Binding a protein surface that mixes positive charges with exposed nonpolar groups poses a double chemical problem: the nonpolar groups must be covered closely, while any charge or backbone amide that loses its water needs a new partner. The ribonuclease P protein component from Nevskia presents such a surface, with arginines and lysines set among aromatic rings, prolines and alanines. Here a nanobody is varied against it, and each trial is compared with the best design so far, the incumbent. All structures are computed, and every outcome is a judgement of a predicted interface rather than a measurement.

The target sequence, which may cover only one domain of the protein, is: MHARAQLQRRVRIRQPAEFKQAFAKGFRITRTPLAAVCRPNNGTDHARLGLAIARKAAPRAVDRNRIKRQIRENFRHNQQRLPAVDLVFYGTPGLHGMNNEQLRATLAEIWLKVIDRCGGYTSYSSDSSAPTSAS

The starting nanobody sequence is: QVKLEESGGGLVQAGGSLRLSCAASGSTLSIFSMGWFRQAPGKEREFVADILLFDGSTYYADSVKGRFTIYRDNYKNTVYLQMNSLKPEDTAVYYCNADDVVSGKDYWGQGTQVTVSS

Predicted starting complex, target first:
């Protein structure tokens, strides 16, 4: 029923320039120790996800992988209601101390903020026919 | 591949100051943060300070706030840790760390010893 497959490469931010553009032109959403930058108008018809979960935020690989997995899964479940934005998640020291329940609750708040701040740019699924499409 | 070269460690009396440097070289385009960790004998490596390269935001462990300052030279891919009001508890090997957003790998320097005598 839902778009089930794993998080496809088309919805992932992978190139250094794309990360830098998100940080340079996006706005920050912070829920310390988790944070995201959100760049609206990413030139696609869907949201894209980048992960910058560093050792300083989560020193152990098992914790980094757990946190990345939680963010990816939550994004996948929510991606169809998100506007066409680039989202890069990162953390500050102490991120490893967030359990999965805290992560899910915090992510839910972040999604609502993204929709609230960016919904004016892509507020409906049929806007692909908008006359300003060309570029 | 990124290489990190630390310098500036040494022996100093309590209350003294040291400045650590970390120079990054190699494929540094996707490095988004650099910072410092430390490890005392018999203890786990602990976070000290970090700076985000995209906007200059800094973060500190509570134990060093107000005494340590991290800053960078944008033109040299070099990060500094100014350590003031040093205490014997600050004695450790200090490691530079850099995080790469594309590969998901991080890089570590060889470490530099800081010894604070009472």

Residues are numbered sequentially along each chain, not by an antibody scheme. The starting nanobody cannot be placed on the target with confidence.

The first trial, L29D in CDR1, is predicted to boost binding. A credible complex now emerges, although the aspartate only grazes the target's P16. So light a contact hardly explains the gain, but a small anionic side chain may suit this basic surface better than leucine does. L29D is carried forward.

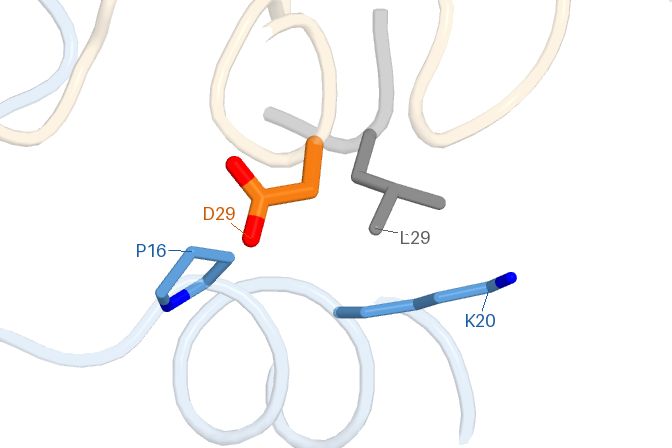
Close-up of L29D with target P16 and K20, showing the old side chain in gray, the new one in orange and the target's residues in blue. These views use one predicted model apiece and draw its polar contacts as dashes; some don't hold up in repeat predictions, and the text doesn't count them.

In CDR3, D106N is predicted to be neutral. The aspartate lies against the target's R55 and forms a salt bridge with it, whereas the amide keeps the packing and makes a hydrogen bond instead. A polar partner seems sufficient here, with or without a charge. The incumbent retains D106.

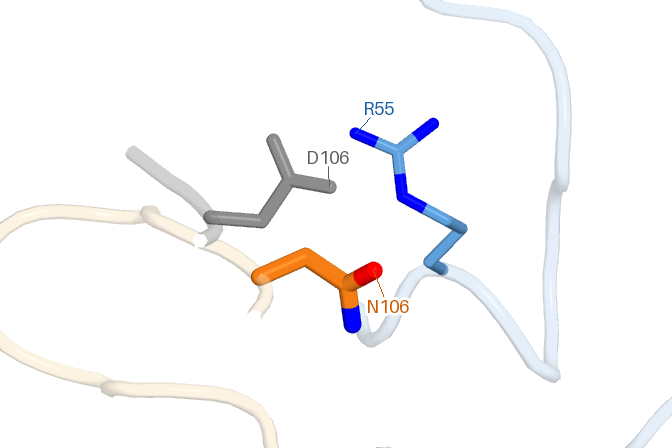
The D106N substitution beside target R55.

V101G, also in CDR3, is predicted to diminish binding. The valine rests on the target's F19 and A52, and without it the complex is no longer reliably modelled. Glycine probably leaves this nonpolar patch uncovered and may also loosen the loop. V101 stays.

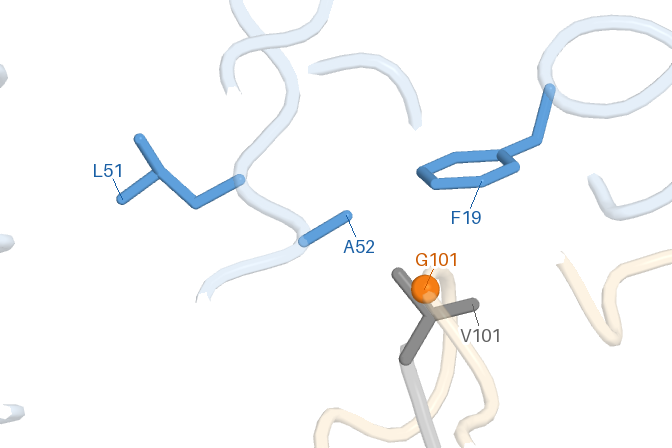
V101G with target F19, L51 and A52.

The next trial, D99E, is predicted to be deleterious. The binder's D99 packs against the target's A54 and accepts a hydrogen bond from the backbone of R55, while the glutamate variant has no dependable pose. Since the charge is unchanged, the added methylene may misplace the carboxylate. The substitution is dropped.

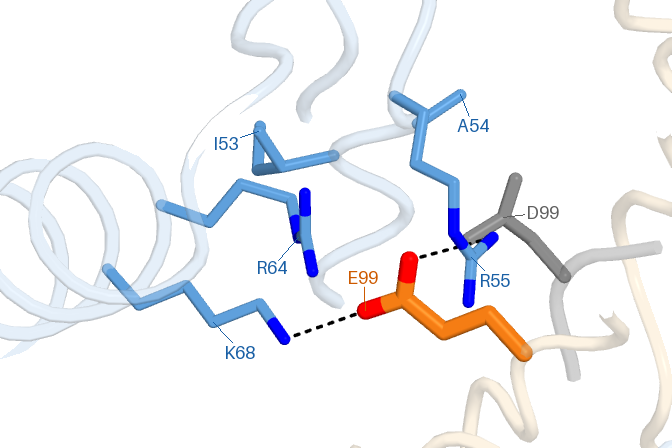
D99E with target I53, A54, R55, R64 and K68.

V102I is predicted to be beneficial. Valine at this CDR3 position reaches only the target's P16, but isoleucine extends over R14, Q15 and F19 as well. The extra carbon appears to bury more surface where the target's loop enters a helix. The incumbent becomes L29D+V102I.

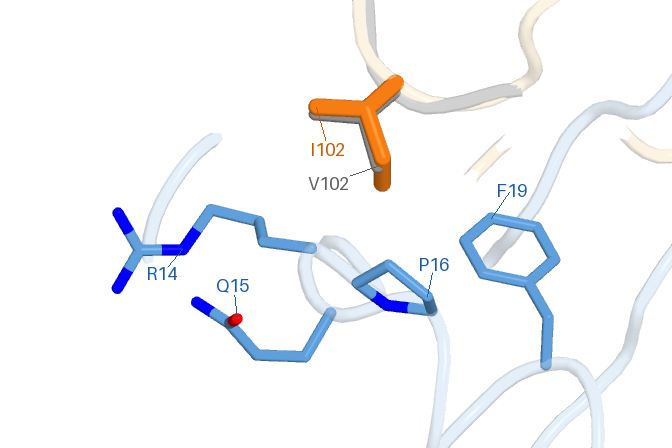
V102I with target R14, Q15, P16 and F19.

In CDR2, F54Y leaves predicted binding essentially unchanged. Either ring lies across F19, K20 and F23 on the target's helix, and the hydroxyl finds no hydrogen-bonding partner on the target. The shared aromatic ring presumably does the work, and F54 is kept.

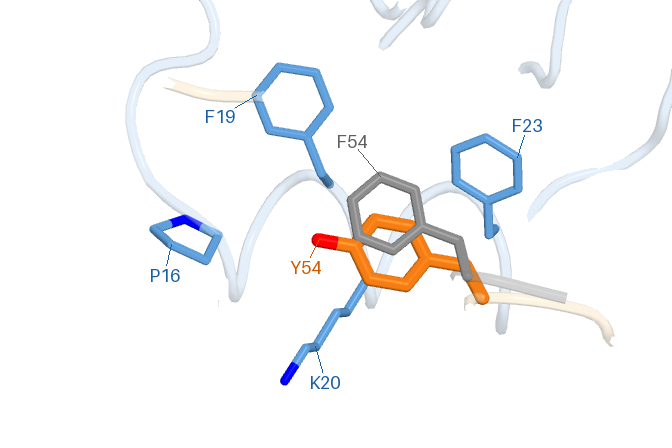
F54Y with target P16, F19, K20 and F23.

G104A is predicted to diminish binding sharply. Neither residue makes a persistent contact with the target, yet the interface shifts elsewhere. The binder's framework residues F37 and W108 lose their packing on target R55, and its I102 leaves Q15, while its S57 gains a hydrogen bond to target R28. Glycine can adopt backbone angles that alanine disfavors, so the cost may lie in the shape of CDR3. G104 remains.

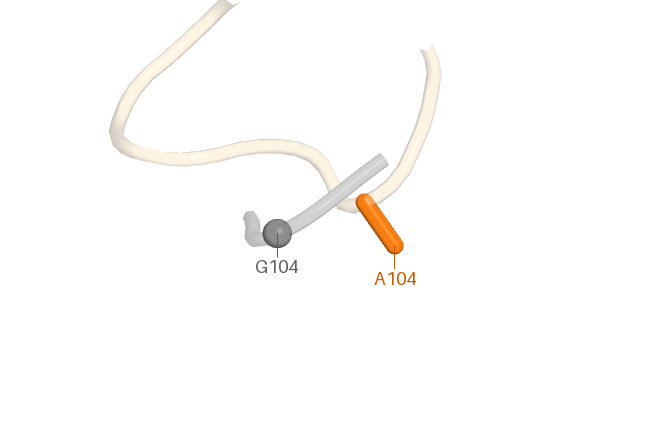
Close-up of G104A, with no target residue near enough to be drawn.

For S33Y in CDR1, the predicted effect is neutral. Serine only brushes the target's A54 and K56, whereas tyrosine packs against both. Around it, the binder's F32 moves from target A54 to F19, and its V101 gains I53 and A54. However, binder F37 loses target R55 and binder L52 loses target Y90. These gains and losses plausibly cancel, and the incumbent keeps its serine.

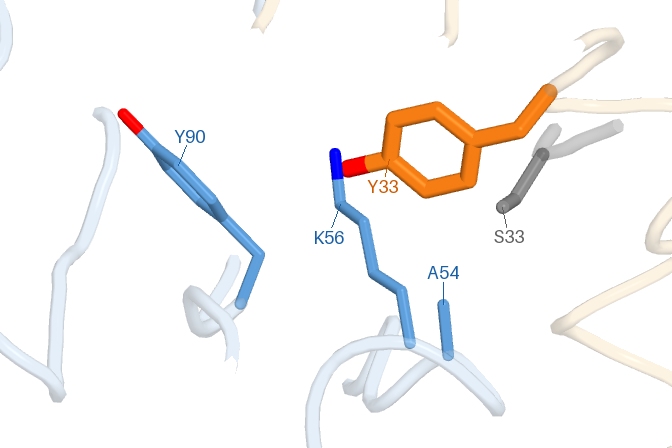
S33Y with target A54, K56 and Y90.

D29Y is predicted to be strongly deleterious. The incumbent's aspartate sits lightly against the target's P16 and K20, and tyrosine, like the original leucine, yields no trustworthy complex. The small size of aspartate, its charge near K20, or both may matter, but these variants cannot separate the possibilities. D29 is retained.

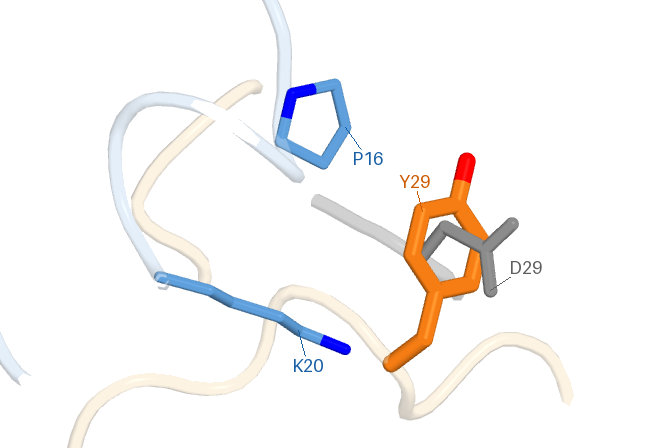
D29Y with target P16 and K20.

Shortening a CDR2 side chain with L52V is predicted to diminish binding. Leucine packs on Y90 in a strand of the target, while valine touches the helical F23 instead. The longer side chain is probably needed to reach Y90, and the incumbent keeps it.

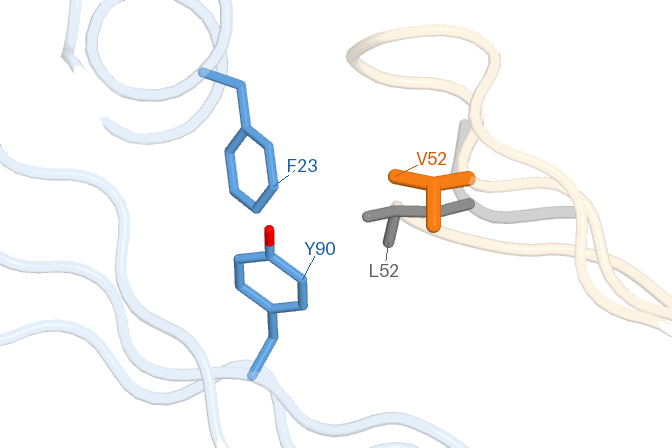
L52V with target F23 and Y90.

V101W is predicted to diminish binding severely. The valine's packing on target F19 and A52 gives way to a complex that cannot be placed with any assurance. An indole is likely too large for the space between that helix and loop, and it is not adopted.

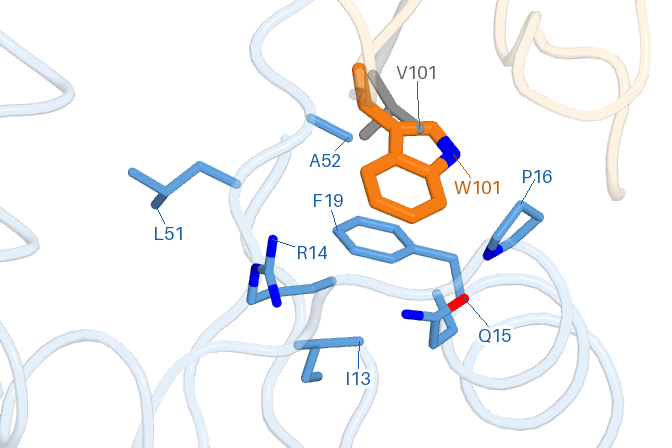
V101W amid target residues including P16, F19, L51 and A52.

At the same position, V101I is predicted to be deleterious. Isoleucine touches the same target residues as valine, F19 and A52, so the contacts alone do not explain the loss. Taken with glycine and tryptophan, the result suggests a recess closely matched to valine, which stays in place.

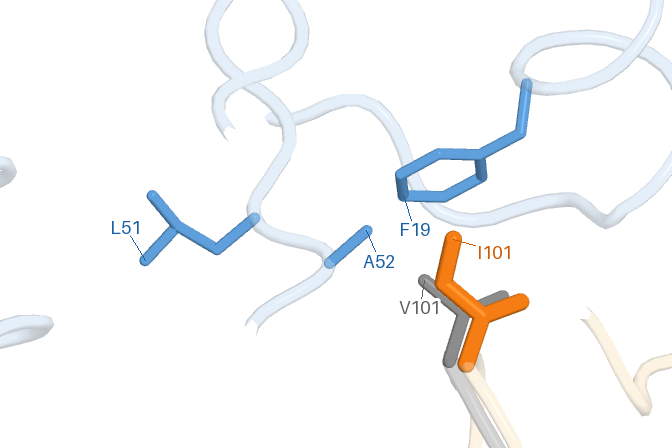
V101I with target F19, L51 and A52.

D99Y is predicted to boost binding. In the incumbent, the aspartate packs on the target's A54, hydrogen-bonds to the R55 backbone and forms a salt bridge with K56. Tyrosine gives up these polar interactions and lies along A52, I53 and A54. The binder's F32 shifts from target A54 to F23 and Y90, and its D106 trades the salt bridge with R55 for a hydrogen bond to that residue's backbone. A ring may cover this nonpolar stretch better than either carboxylate, while D106 takes over the vacated backbone bond. The incumbent is now L29D+D99Y+V102I.

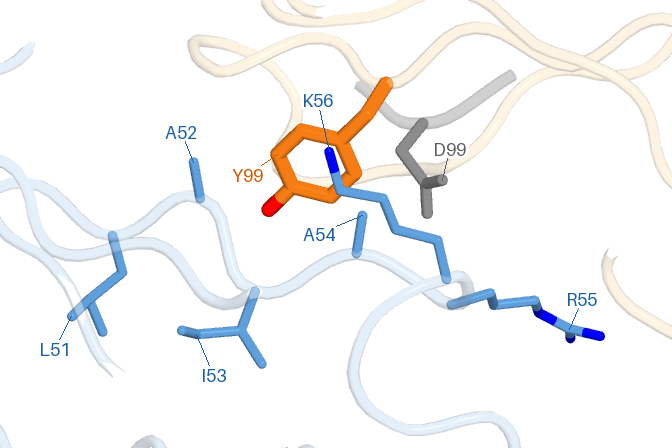
D99Y along the target stretch from L51 to K56.

On this background, S33I is predicted to be markedly deleterious. Serine skims the target's K56, and isoleucine achieves only glancing contact with A54 and K56, while the binder's D106 loses its hydrogen bond to the R55 backbone. Branching close to the main chain may disturb neighboring residues without adding useful packing. The substitution is discarded.

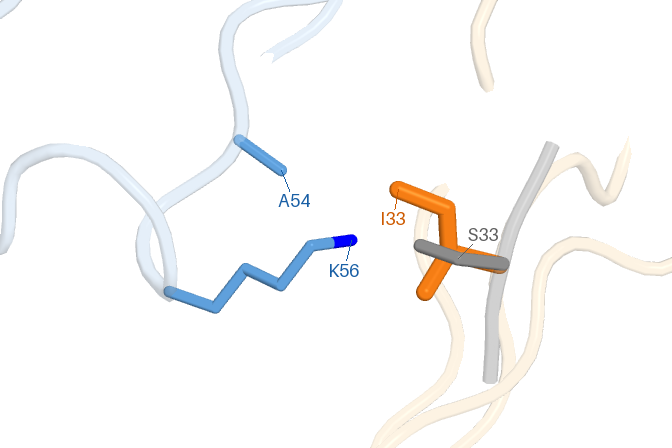
S33I with target A54 and K56.

S33Y, tried on the present incumbent, is predicted to be beneficial. In place of serine's faint contact with target K56, the ring packs on A54 and K56, and the tyrosine now hydrogen-bonds to the backbone of G91. The binder's L52 also gains contact with target F23. The only difference from the earlier, neutral trial of S33Y is D99Y, which may position the interface so that the hydroxyl reaches its partner. The incumbent becomes L29D+S33Y+D99Y+V102I.

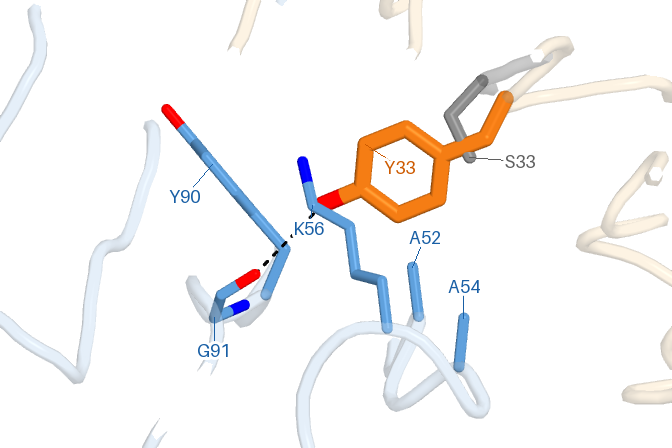
S33Y with target A52, A54, K56, Y90 and G91.

Y33F is predicted to diminish binding greatly. Phenylalanine keeps the packing on target A54 and K56 and adds Y90, and the binder's F32 gains target V88, but the hydrogen bond to the G91 backbone disappears. Because only the hydroxyl is removed, that bond appears to be worth more than the added packing. Y33 is kept.

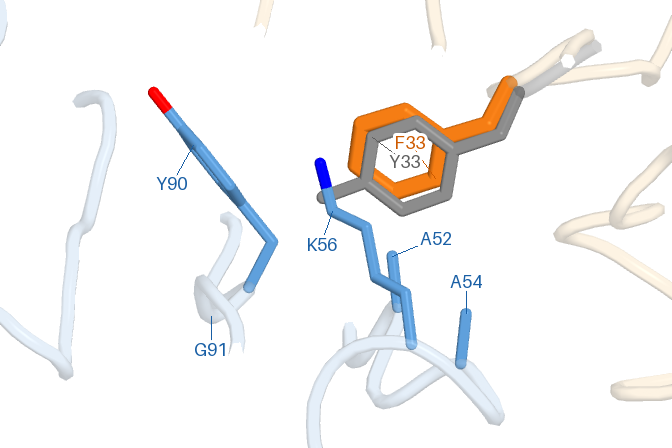
Y33F with target A52, A54, K56, Y90 and G91.

The reversion I102V is predicted to be deleterious. Isoleucine covers the target's Q15, P16 and F19, whereas valine withdraws to P16 alone. The advantage of the longer side chain thus holds in both backgrounds tested, and I102 remains.

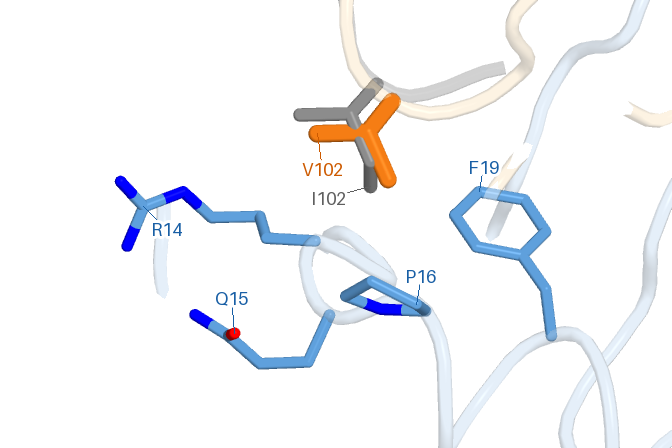
I102V with target R14, Q15, P16 and F19.

The best design overall is L29D+S33Y+D99Y+V102I, which has a confidently modelled interface and is predicted to bind far better than the starting nanobody. Its sequence is: QVKLEESGGGLVQAGGSLRLSCAASGSTDSIFYMGWFRQAPGKEREFVADILLFDGSTYYADSVKGRFTIYRDNYKNTVYLQMNSLKPEDTAVYYCNAYDVISGKDYWGQGTQVTVSS

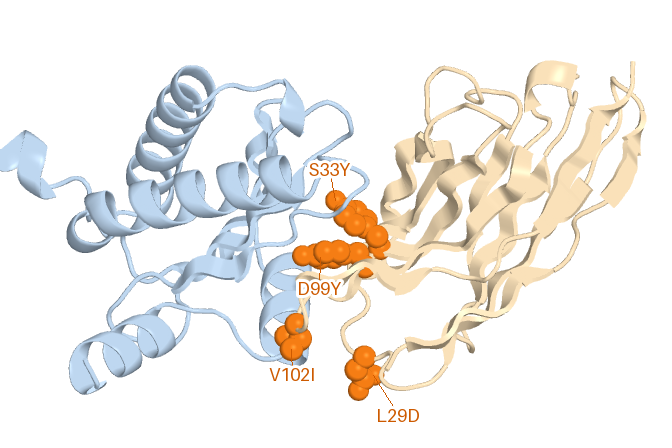
The whole final complex, with the target in pale blue, the binder in pale orange and the side chains that differ from the start as orange spheres.

Against this target, the predictions favor close nonpolar coverage of the helix bearing P16, F19 and F23, the loop from A52 to A54, and the strand residue Y90. On the binder, this means valine at 101, isoleucine at 102, leucine at 52, either phenylalanine or tyrosine at 54, and tyrosine at 99. With Y99 in place, position 33 is best served by a tyrosine whose hydroxyl can reach the backbone of target G91. Position 29 favors aspartate, which in the final model makes a backbone hydrogen bond to target K20, and position 104 favors glycine.

The target's basic residues are met by both packing and polar partners. Its R55 lies against binder F37, W108 and D106, the last of which could be asparagine where tested. Its K56 and R28 form salt bridges with binder D50 and D55, respectively. Binder F32 packs on target F23, A52 and Y90, and binder F47 and Y59 cover P93, although of these supporting positions only 106 is varied. The predictions disfavor leucine or tyrosine at binder position 29, isoleucine or phenylalanine at 33, glutamate at 99, shorter side chains at 52 or 102, a larger or smaller one at 101, and even an added methyl group at 104.